# Nanobody substitutions against a GNAT family acetyltransferase

The target is an acetyltransferase (GNAT) family protein from Eubacteriales.

Target sequence: MVAYYLDNRKIVGYYSLLLQEDNQCELNNLSVLPDYRHNNIGTALLNDAFIRAKNMGCVKINIGIVEENKILRKWYEDNGFTHTGIKKYDFFPFTCGYMEKPLQSKF

Starting nanobody, numbered sequentially rather than by an antibody scheme: QLQLVESGGGLVQAGGSLRLSCTASGSGYDMGWFRQGPGKEREFVAVIFASDGEAYYVDSVKGRFTISRDNAKNTLYLQMNSLKSEDTAVYYCAAFTLYSPDELYWGKGTRVTVSS

The predicted pose of the binder on its target:
């Protein structure tokens, strides 16, 4: 499942959602072209992803990040994600960080 | 299933250049290159992340190889400059997500041979 952000018929940003087990989904490849960054397009895409994930029946969104990318981690935290762990894979020169956001308003 | 098709391999003299391509049949993945030299295990070469355009390289190729991606075409590139004999390998396109990076999808590979 892929969503696009358009400016004058040009794709300037996108994300994808991948369904997982237990009514969860993984948000992948949320990106905005460099020249269009800092114009709230990333936040608009992210908020669209929350709505779409809820409509697909997901109760939680999961993401992986490069753990060393502190700016991106902070941005996701500012948008309601919580850091839940790390894992170092021998084949990568970086650490994978894990973050999640619940989509249910109360439990 | 996701399919990855590499191209651009060949025979090149040391100091030369090659450009590899990989076309994916789907989107929603981060993509990178691995390689396997004669008698060696498969090793990481480079990855590029769609989210911020950041690229990560194995130390032995930094400054010589450049990874890039055309998201509209689902195509990954590796520009290889200043090639050395130790760069001789089968180069594999890989696709994965950072949430589940141990479940990689692989292409069949493209052979690069660097002659002295």
């Amino acid at each position: 499942m892929v969503a696009y952000y358009l400016d004058n018929r040009k794709i300037v940003g996108y994300y994808s959602l991948l369904l997982q087990e237990d009514n969860q989904c993984e948000l992948n490849n949320l990106s905005v072209l460099p020249d269009y960054r800092h114009n709230n397009i990333g936040t608009a895409l992210l908020n669209d992803a929350f709505i779409r994930a809820k409509n697909m029946g997901c109760v939680k969104i999961n993401i992986g990040i490069v753990e060393e990318n502190k700016i991106l981690r902070k941005w996701y935290e500012d948008n309601g994600f919580t850091h839940t762990g790390i894992k170092k894979y021998d084949f990568f020169p970086f650490t994978c960080g894990y973050m999640e956001k619940p989509l249910q308003s109360k439990f | 299933q996701l399919q990855l098709v590499e191209s651009g391999g060949g025979l090149v003299q040391a100091g030369g250049s090659l450009r590899l391509s990989c076309t994916a049949s789907g989107s929603g993945y981060d993509m990178g290159w691995f390689r396997q030299g004669p008698g060696k295990e498969r090793e990481f070469v480079a990855v590029i992340f769609a989210s911020d355009g950041e690229a990560y390289y194995v130390d032995s190729v930094k400054g010589r190889f450049t990874i890039s991606r055309d998201n509209a075409k689902n195509t990954l590139y590796l520009q290889m400059n200043s090639l050395k004999s130790e760069d001789t390998a089968v180069y594999y396109c890989a696709a994965f997500t950072l949430y589940s990076p141990d479940e990689l999808y692989w292409g069949k590979g493209t052979r690069v041979t660097v002659s002295s």

All structures here are models, and every effect on binding is a computed estimate that has not been tested by experiment.

## Ser100Arg

Binder Ser100 only grazes target Glu26. With arginine in its place, predicted affinity rises, and this design becomes the baseline. Arg100 forms a salt bridge with target Glu26, while binder Pro101 trades target Phe92 for Cys96. The gain probably comes from a long, positive side chain reaching a carboxylate that serine hardly engages.

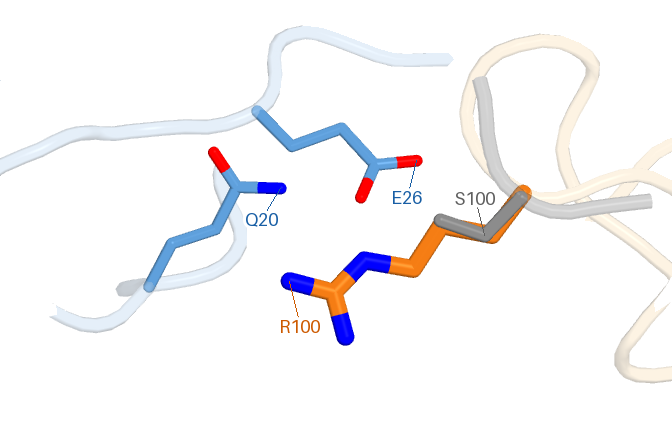
Ser100Arg beside target Gln20 and Glu26, with the old side chain in gray, the new one in orange and target residues in blue. Only one of the repeated predictions is pictured each time, with dashes for its possible hydrogen bonds; the description keeps to bonds found in a majority of the models.

## Pro101Gly

Binder Pro101 rests against target Tyr89 and Cys96. Computed binding goes up with glycine, which is carried forward. Gly101 only skims target Tyr89, Phe91 and Phe92, but binder Phe96 now reaches target Phe94, while binder Tyr56 leaves target Val66. Freed from proline's rigid ring, the loop may settle more comfortably against this aromatic patch.

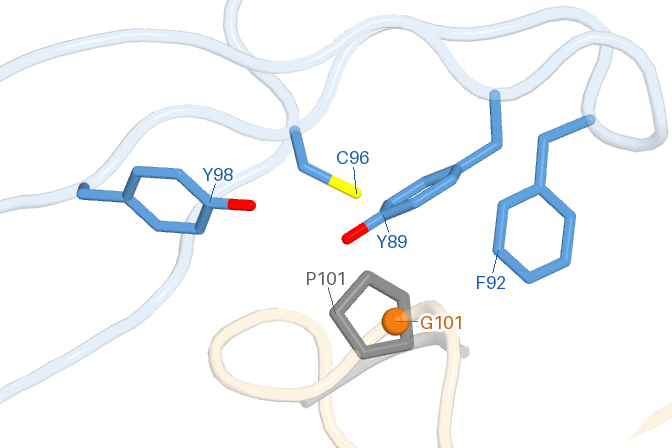
Pro101Gly with target Tyr89, Phe92, Cys96 and Tyr98.

## Gly53Trp/Tyr99Lys

Binder Gly53 brushes target Arg37, and binder Tyr99 lies against target Glu26, Asn62, Ile63 and Tyr98. The predicted effect of the pair is negative, so the baseline stays. Trp53 meets target Leu33 and Pro34, and Lys99 keeps the tyrosine's partners, but binder Thr97 loses its packing against target Glu26. A flexible lysine may fill this site less well than a ring, though either substitution could be responsible.

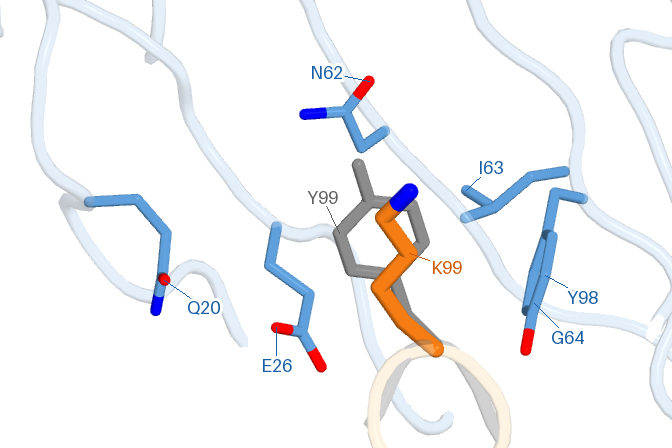
Tyr99Lys among target Glu26, Asn62, Ile63 and Tyr98.

## Phe96Val

The ring of binder Phe96 contacts target Phe92 and Phe94. Predicted affinity falls sharply with valine, and phenylalanine is retained. Val96 makes no lasting target contact, and binder Thr97 loses target Asn28. Although hydrophobic, valine appears too short to span the two target rings.

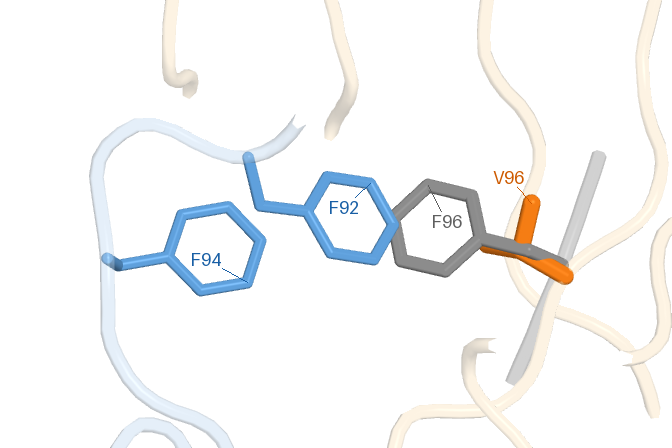
Phe96Val facing target Phe92 and Phe94.

## Tyr99Asn/Asp102Trp

This design replaces binder Tyr99, in its site beside target Glu26, and binder Asp102, which touches target Tyr89. Computed binding goes down steeply, and neither substitution is kept. Trp102 still meets target Tyr89, whereas Asn99 holds target Glu26 and Ile63 but loses Asn62 and Tyr98. Reduced coverage at position 99 is a plausible cause, although the bulky tryptophan may contribute.

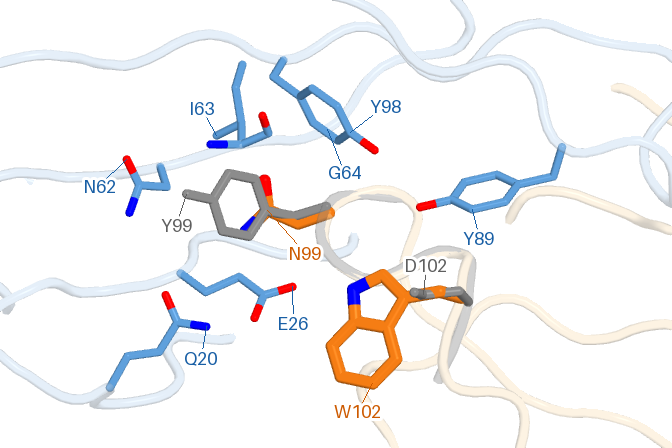
Tyr99Asn/Asp102Trp with target Glu26, Asn62, Ile63, Tyr89 and Tyr98.

## Val47Leu/Phe96Val

Binder Val47 touches target Phe94, and binder Phe96 touches both target Phe92 and Phe94. The pair brings a large decrease in predicted affinity and is set aside. Leu47 reaches both target rings, while Val96 reaches only Phe92. Since Phe96Val alone is similarly costly, the longer leucine seems unable to make up for the missing ring.

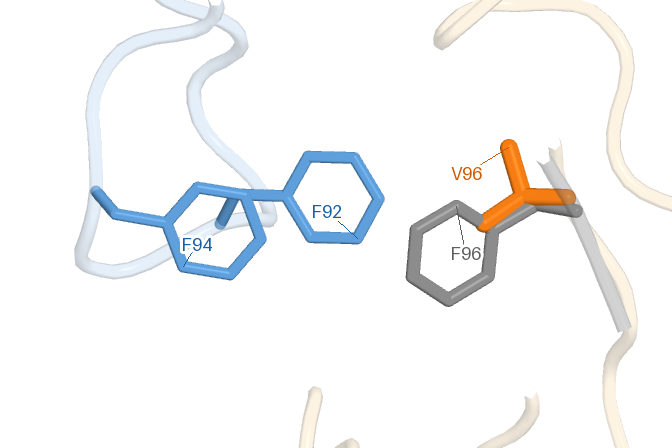
Phe96Val in the double substitution, with target Phe92 and Phe94.

## Asp30Glu/Phe49Ile

Binder Asp30 hydrogen-bonds to target Asn29, and binder Phe49 sits against target Val66 and Phe94. Predicted affinity increases, and both substitutions join the baseline. Glu30 and Ile49 keep the same partners, while binder Arg100 gains a salt bridge to target Glu21. A small shift in the binder's seating may allow this extra pairing, but neither substitution can be credited alone.

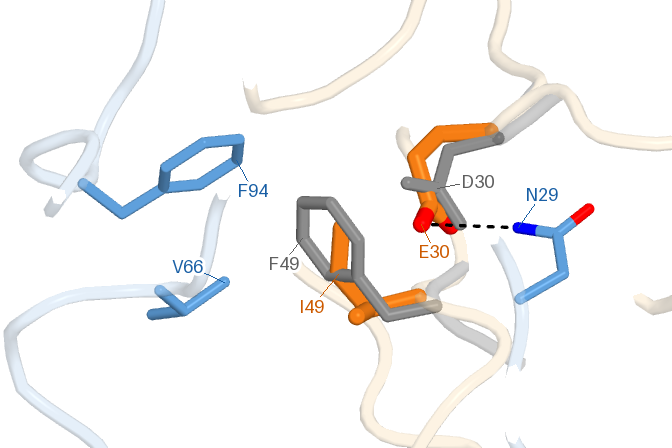
Asp30Glu/Phe49Ile near target Asn29, Val66 and Phe94.

## Gly101Tyr

Binder Gly101 makes only glancing contact with target Tyr89, Phe91 and Phe92. With tyrosine, computed binding goes down, so glycine remains. Tyr101 leans on target Tyr89 and Phe91, but binder Phe96, Leu98 and Arg100 lose target Phe94, Val66 and Glu21, respectively. The added ring seems to win its contacts by displacing the rest of the loop.

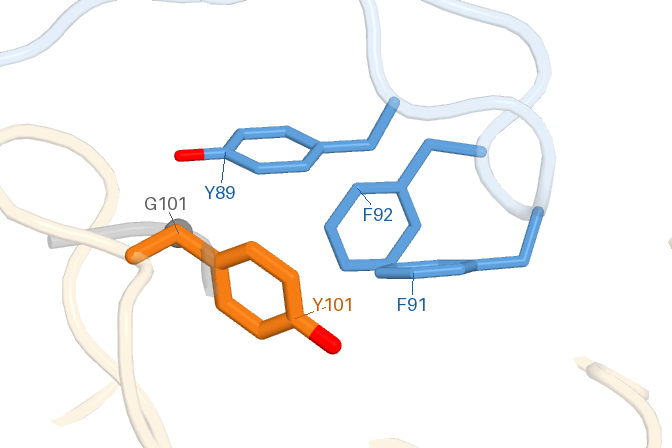
Gly101Tyr beside target Tyr89, Phe91 and Phe92.

## Val47Ile

In the current baseline, binder Val47 scarcely reaches target Phe94. Isoleucine leaves predicted affinity essentially unchanged and is not adopted. Ile47 contacts target Phe92 and Phe94, and binder Leu104 gains target Phe92. However, binder Phe34 loses target Phe91 and binder Arg100 loses target Glu21, so gains and losses may cancel.

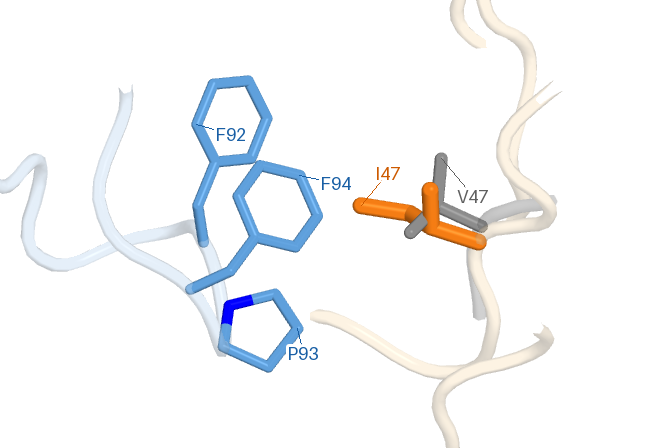
Val47Ile with target Phe92, Pro93 and Phe94.

## Tyr99Phe

This substitution removes the hydroxyl from binder Tyr99, which contacts target Glu26, Asn62, Ile63 and Tyr98. The predicted effect is about neutral, and the baseline keeps tyrosine. Phe99 preserves all these contacts, suggesting that the ring does the work and the hydroxyl is dispensable.

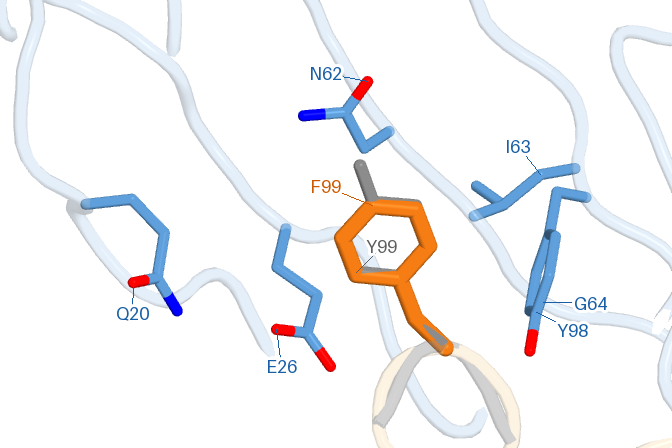
Tyr99Phe among target Glu26, Asn62, Ile63 and Tyr98.

## Gly101Asp

Aspartate replaces binder Gly101 at the fringe of target Tyr89, Phe91 and Phe92. Predicted affinity falls, and the baseline stands. Asp101 merely grazes target Tyr89, binder Leu98 loses target Val66, and binder Arg100 loses its salt bridges. A neighboring negative charge may divert the arginine. Because proline and tyrosine also trail glycine, the loop may need a small, flexible residue here as well.

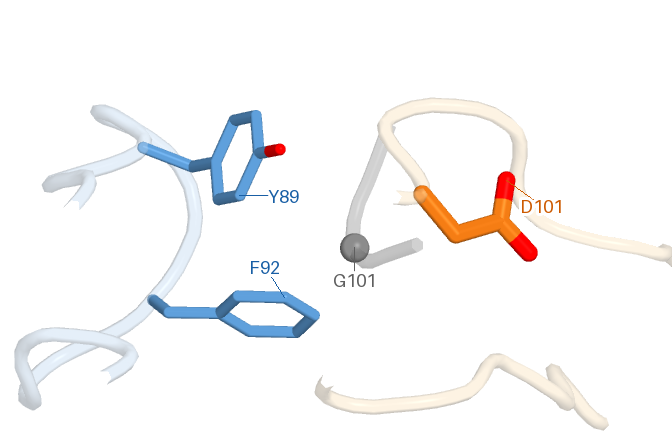
Gly101Asp near target Tyr89 and Phe92.

## Ala50His/Leu98Asn

Binder Ala50 touches target Asn29, while binder Leu98 nestles against target Gly64, Ile65, Val66 and Phe94. Together the substitutions have a negative predicted effect and are dropped. His50 hydrogen-bonds to target Tyr14, Asn29 and Ser31, and Asn98 to target Glu26, Asn62 and the Gly64 backbone. Binder Tyr99 shifts onto much of the leucine's former site. The new polar bonds may not repay the lost hydrophobic burial, though the two substitutions are not tested separately.

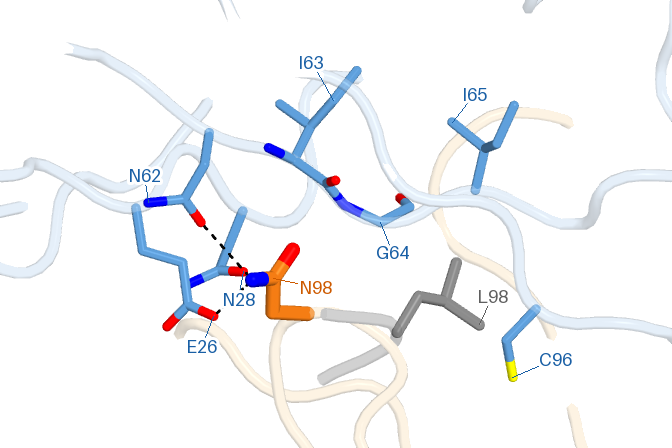
Leu98Asn with target Glu26, Asn62, Ile63, Gly64 and Ile65.

## Glu54Arg/Thr97Gly

Binder Glu54 has no stable target partner, whereas binder Thr97 hydrogen-bonds to target Glu26 and also touches target Asn28. Computed binding goes down, leaving the baseline in place. Neither new residue holds a target contact, and binder Arg100 loses its salt bridges. Removal of the threonine anchor is the likelier cause, but the charge reversal cannot be excluded.

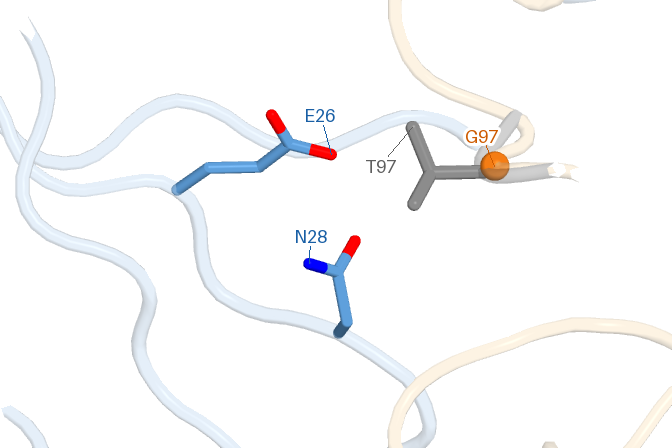
Thr97Gly opposite target Glu26 and Asn28.

## Gly28Thr

Binder Gly28 makes a backbone hydrogen bond with target Asn29. Predicted affinity decreases with threonine, so glycine stays. Thr28 touches target Val2 and Tyr14 and hydrogen-bonds to target Ser16, Asn28 and Asn29. Yet binder Phe96 loses target Phe94, and binder Arg100 loses its bridge to target Glu26. The local gains may come at the price of tilting the binder away from more valuable contacts.

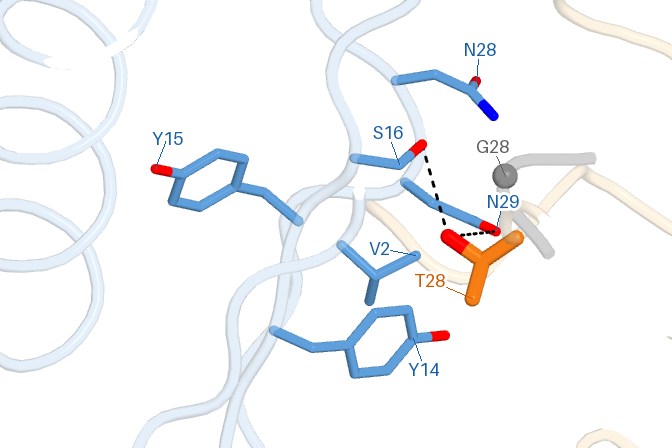
Gly28Thr beside target Val2, Tyr14, Ser16, Asn28 and Asn29.

## Glu30Asp/Tyr99Glu

Binder Glu30 hydrogen-bonds to target Asn29, and binder Tyr99 occupies its site by target Glu26. The predicted effect is negative, and the pair is not kept. Asp30 preserves the hydrogen bond, but Glu99 loses target Asn62 and Tyr98, and binder Asp52 loses its bond to target Asn69. Exchanging a ring for a carboxylate beside an acidic residue is probably unfavorable, although the reversion at position 30 may also matter.

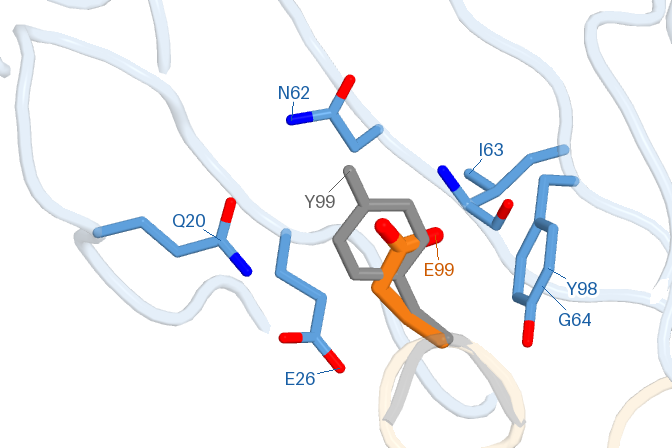
Tyr99Glu with target Glu26, Asn62, Ile63 and Tyr98.

## Tyr99Phe/Leu104Phe

Binder Tyr99 contacts target Glu26, Asn62, Ile63 and Tyr98, and binder Leu104 touches target Phe91. Computed binding holds roughly steady, and the baseline is retained. Phe99 keeps the same partners. Phe104 adds target Phe92, a gain perhaps offset by binder Phe96 losing target Phe94.

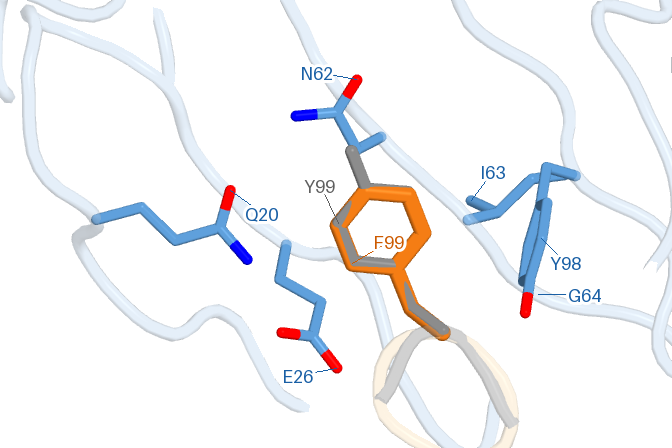
Tyr99Phe in the double substitution, with target Glu26, Asn62, Ile63 and Tyr98.

## Gly28Tyr/Ser51Leu

Binder Gly28 has a backbone hydrogen bond with target Asn29, and binder Ser51 lightly brushes target Leu30, Ser31, Arg37 and Leu72. Predicted affinity falls steeply, and neither substitution is adopted. Tyr28 meets target Val2 and Ser16 but lacks the hydrogen bond, while Leu51 rests on target Leu30 and Leu72. Binder Phe96 and Arg100 lose target Phe94 and Glu21, respectively. As with threonine, bulk at position 28 may unseat the binder, though the leucine's share is unknown.

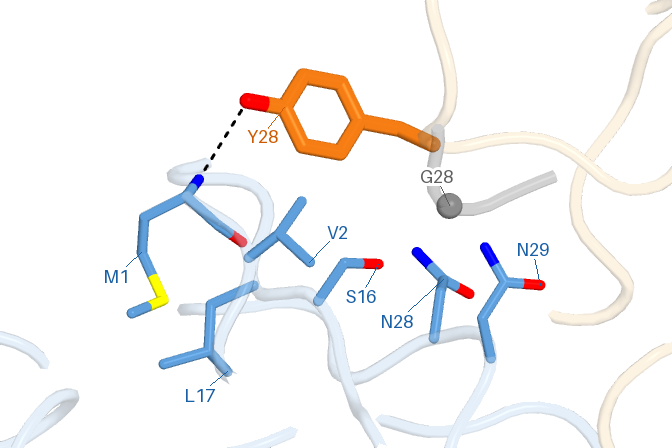
Gly28Tyr near target Val2, Ser16, Asn28 and Asn29.

## Asp30Glu/Phe49Ile/Ser100Arg/Pro101Gly

The best design of the series combines these four substitutions, and its predicted affinity is far above that of the start, with a confidently modeled interface.

Final sequence: QLQLVESGGGLVQAGGSLRLSCTASGSGYEMGWFRQGPGKEREFVAVIIASDGEAYYVDSVKGRFTISRDNAKNTLYLQMNSLKSEDTAVYYCAAFTLYRGDELYWGKGTRVTVSS

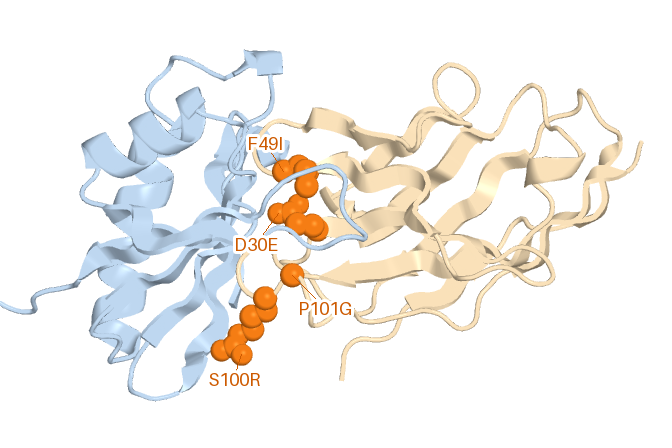
The final complex, with the target in pale blue, the binder in pale orange and the side chains that differ from the start as orange spheres.

The predictions favor an interface built on binder positions 96 to 101. They call for a large aromatic at 96 against target Phe92 and Phe94, and a tyrosine or phenylalanine ring at 99. Arginine at 100 pairs with target Glu21 and Glu26, and glycine at 101 appears to let the loop settle. Paired substitutions suggest, less firmly, keeping a hydrogen-bonding threonine at 97 and a hydrophobic leucine at 98. Outside this loop, the models favor binder Gly28 and Glu30 at target Asn29, together with binder Ile49 against target Val66 and Phe94. Binder positions 47 and 104 tolerate somewhat larger hydrophobic residues without clear benefit.

The predictions argue against shrinking binder Phe96, replacing the ring at 99 with a polar or charged side chain, and adding side chains at 28 or 101. New contacts at the edges bring no computed gain in these designs when they loosen the central loop's aromatic packing or salt bridges.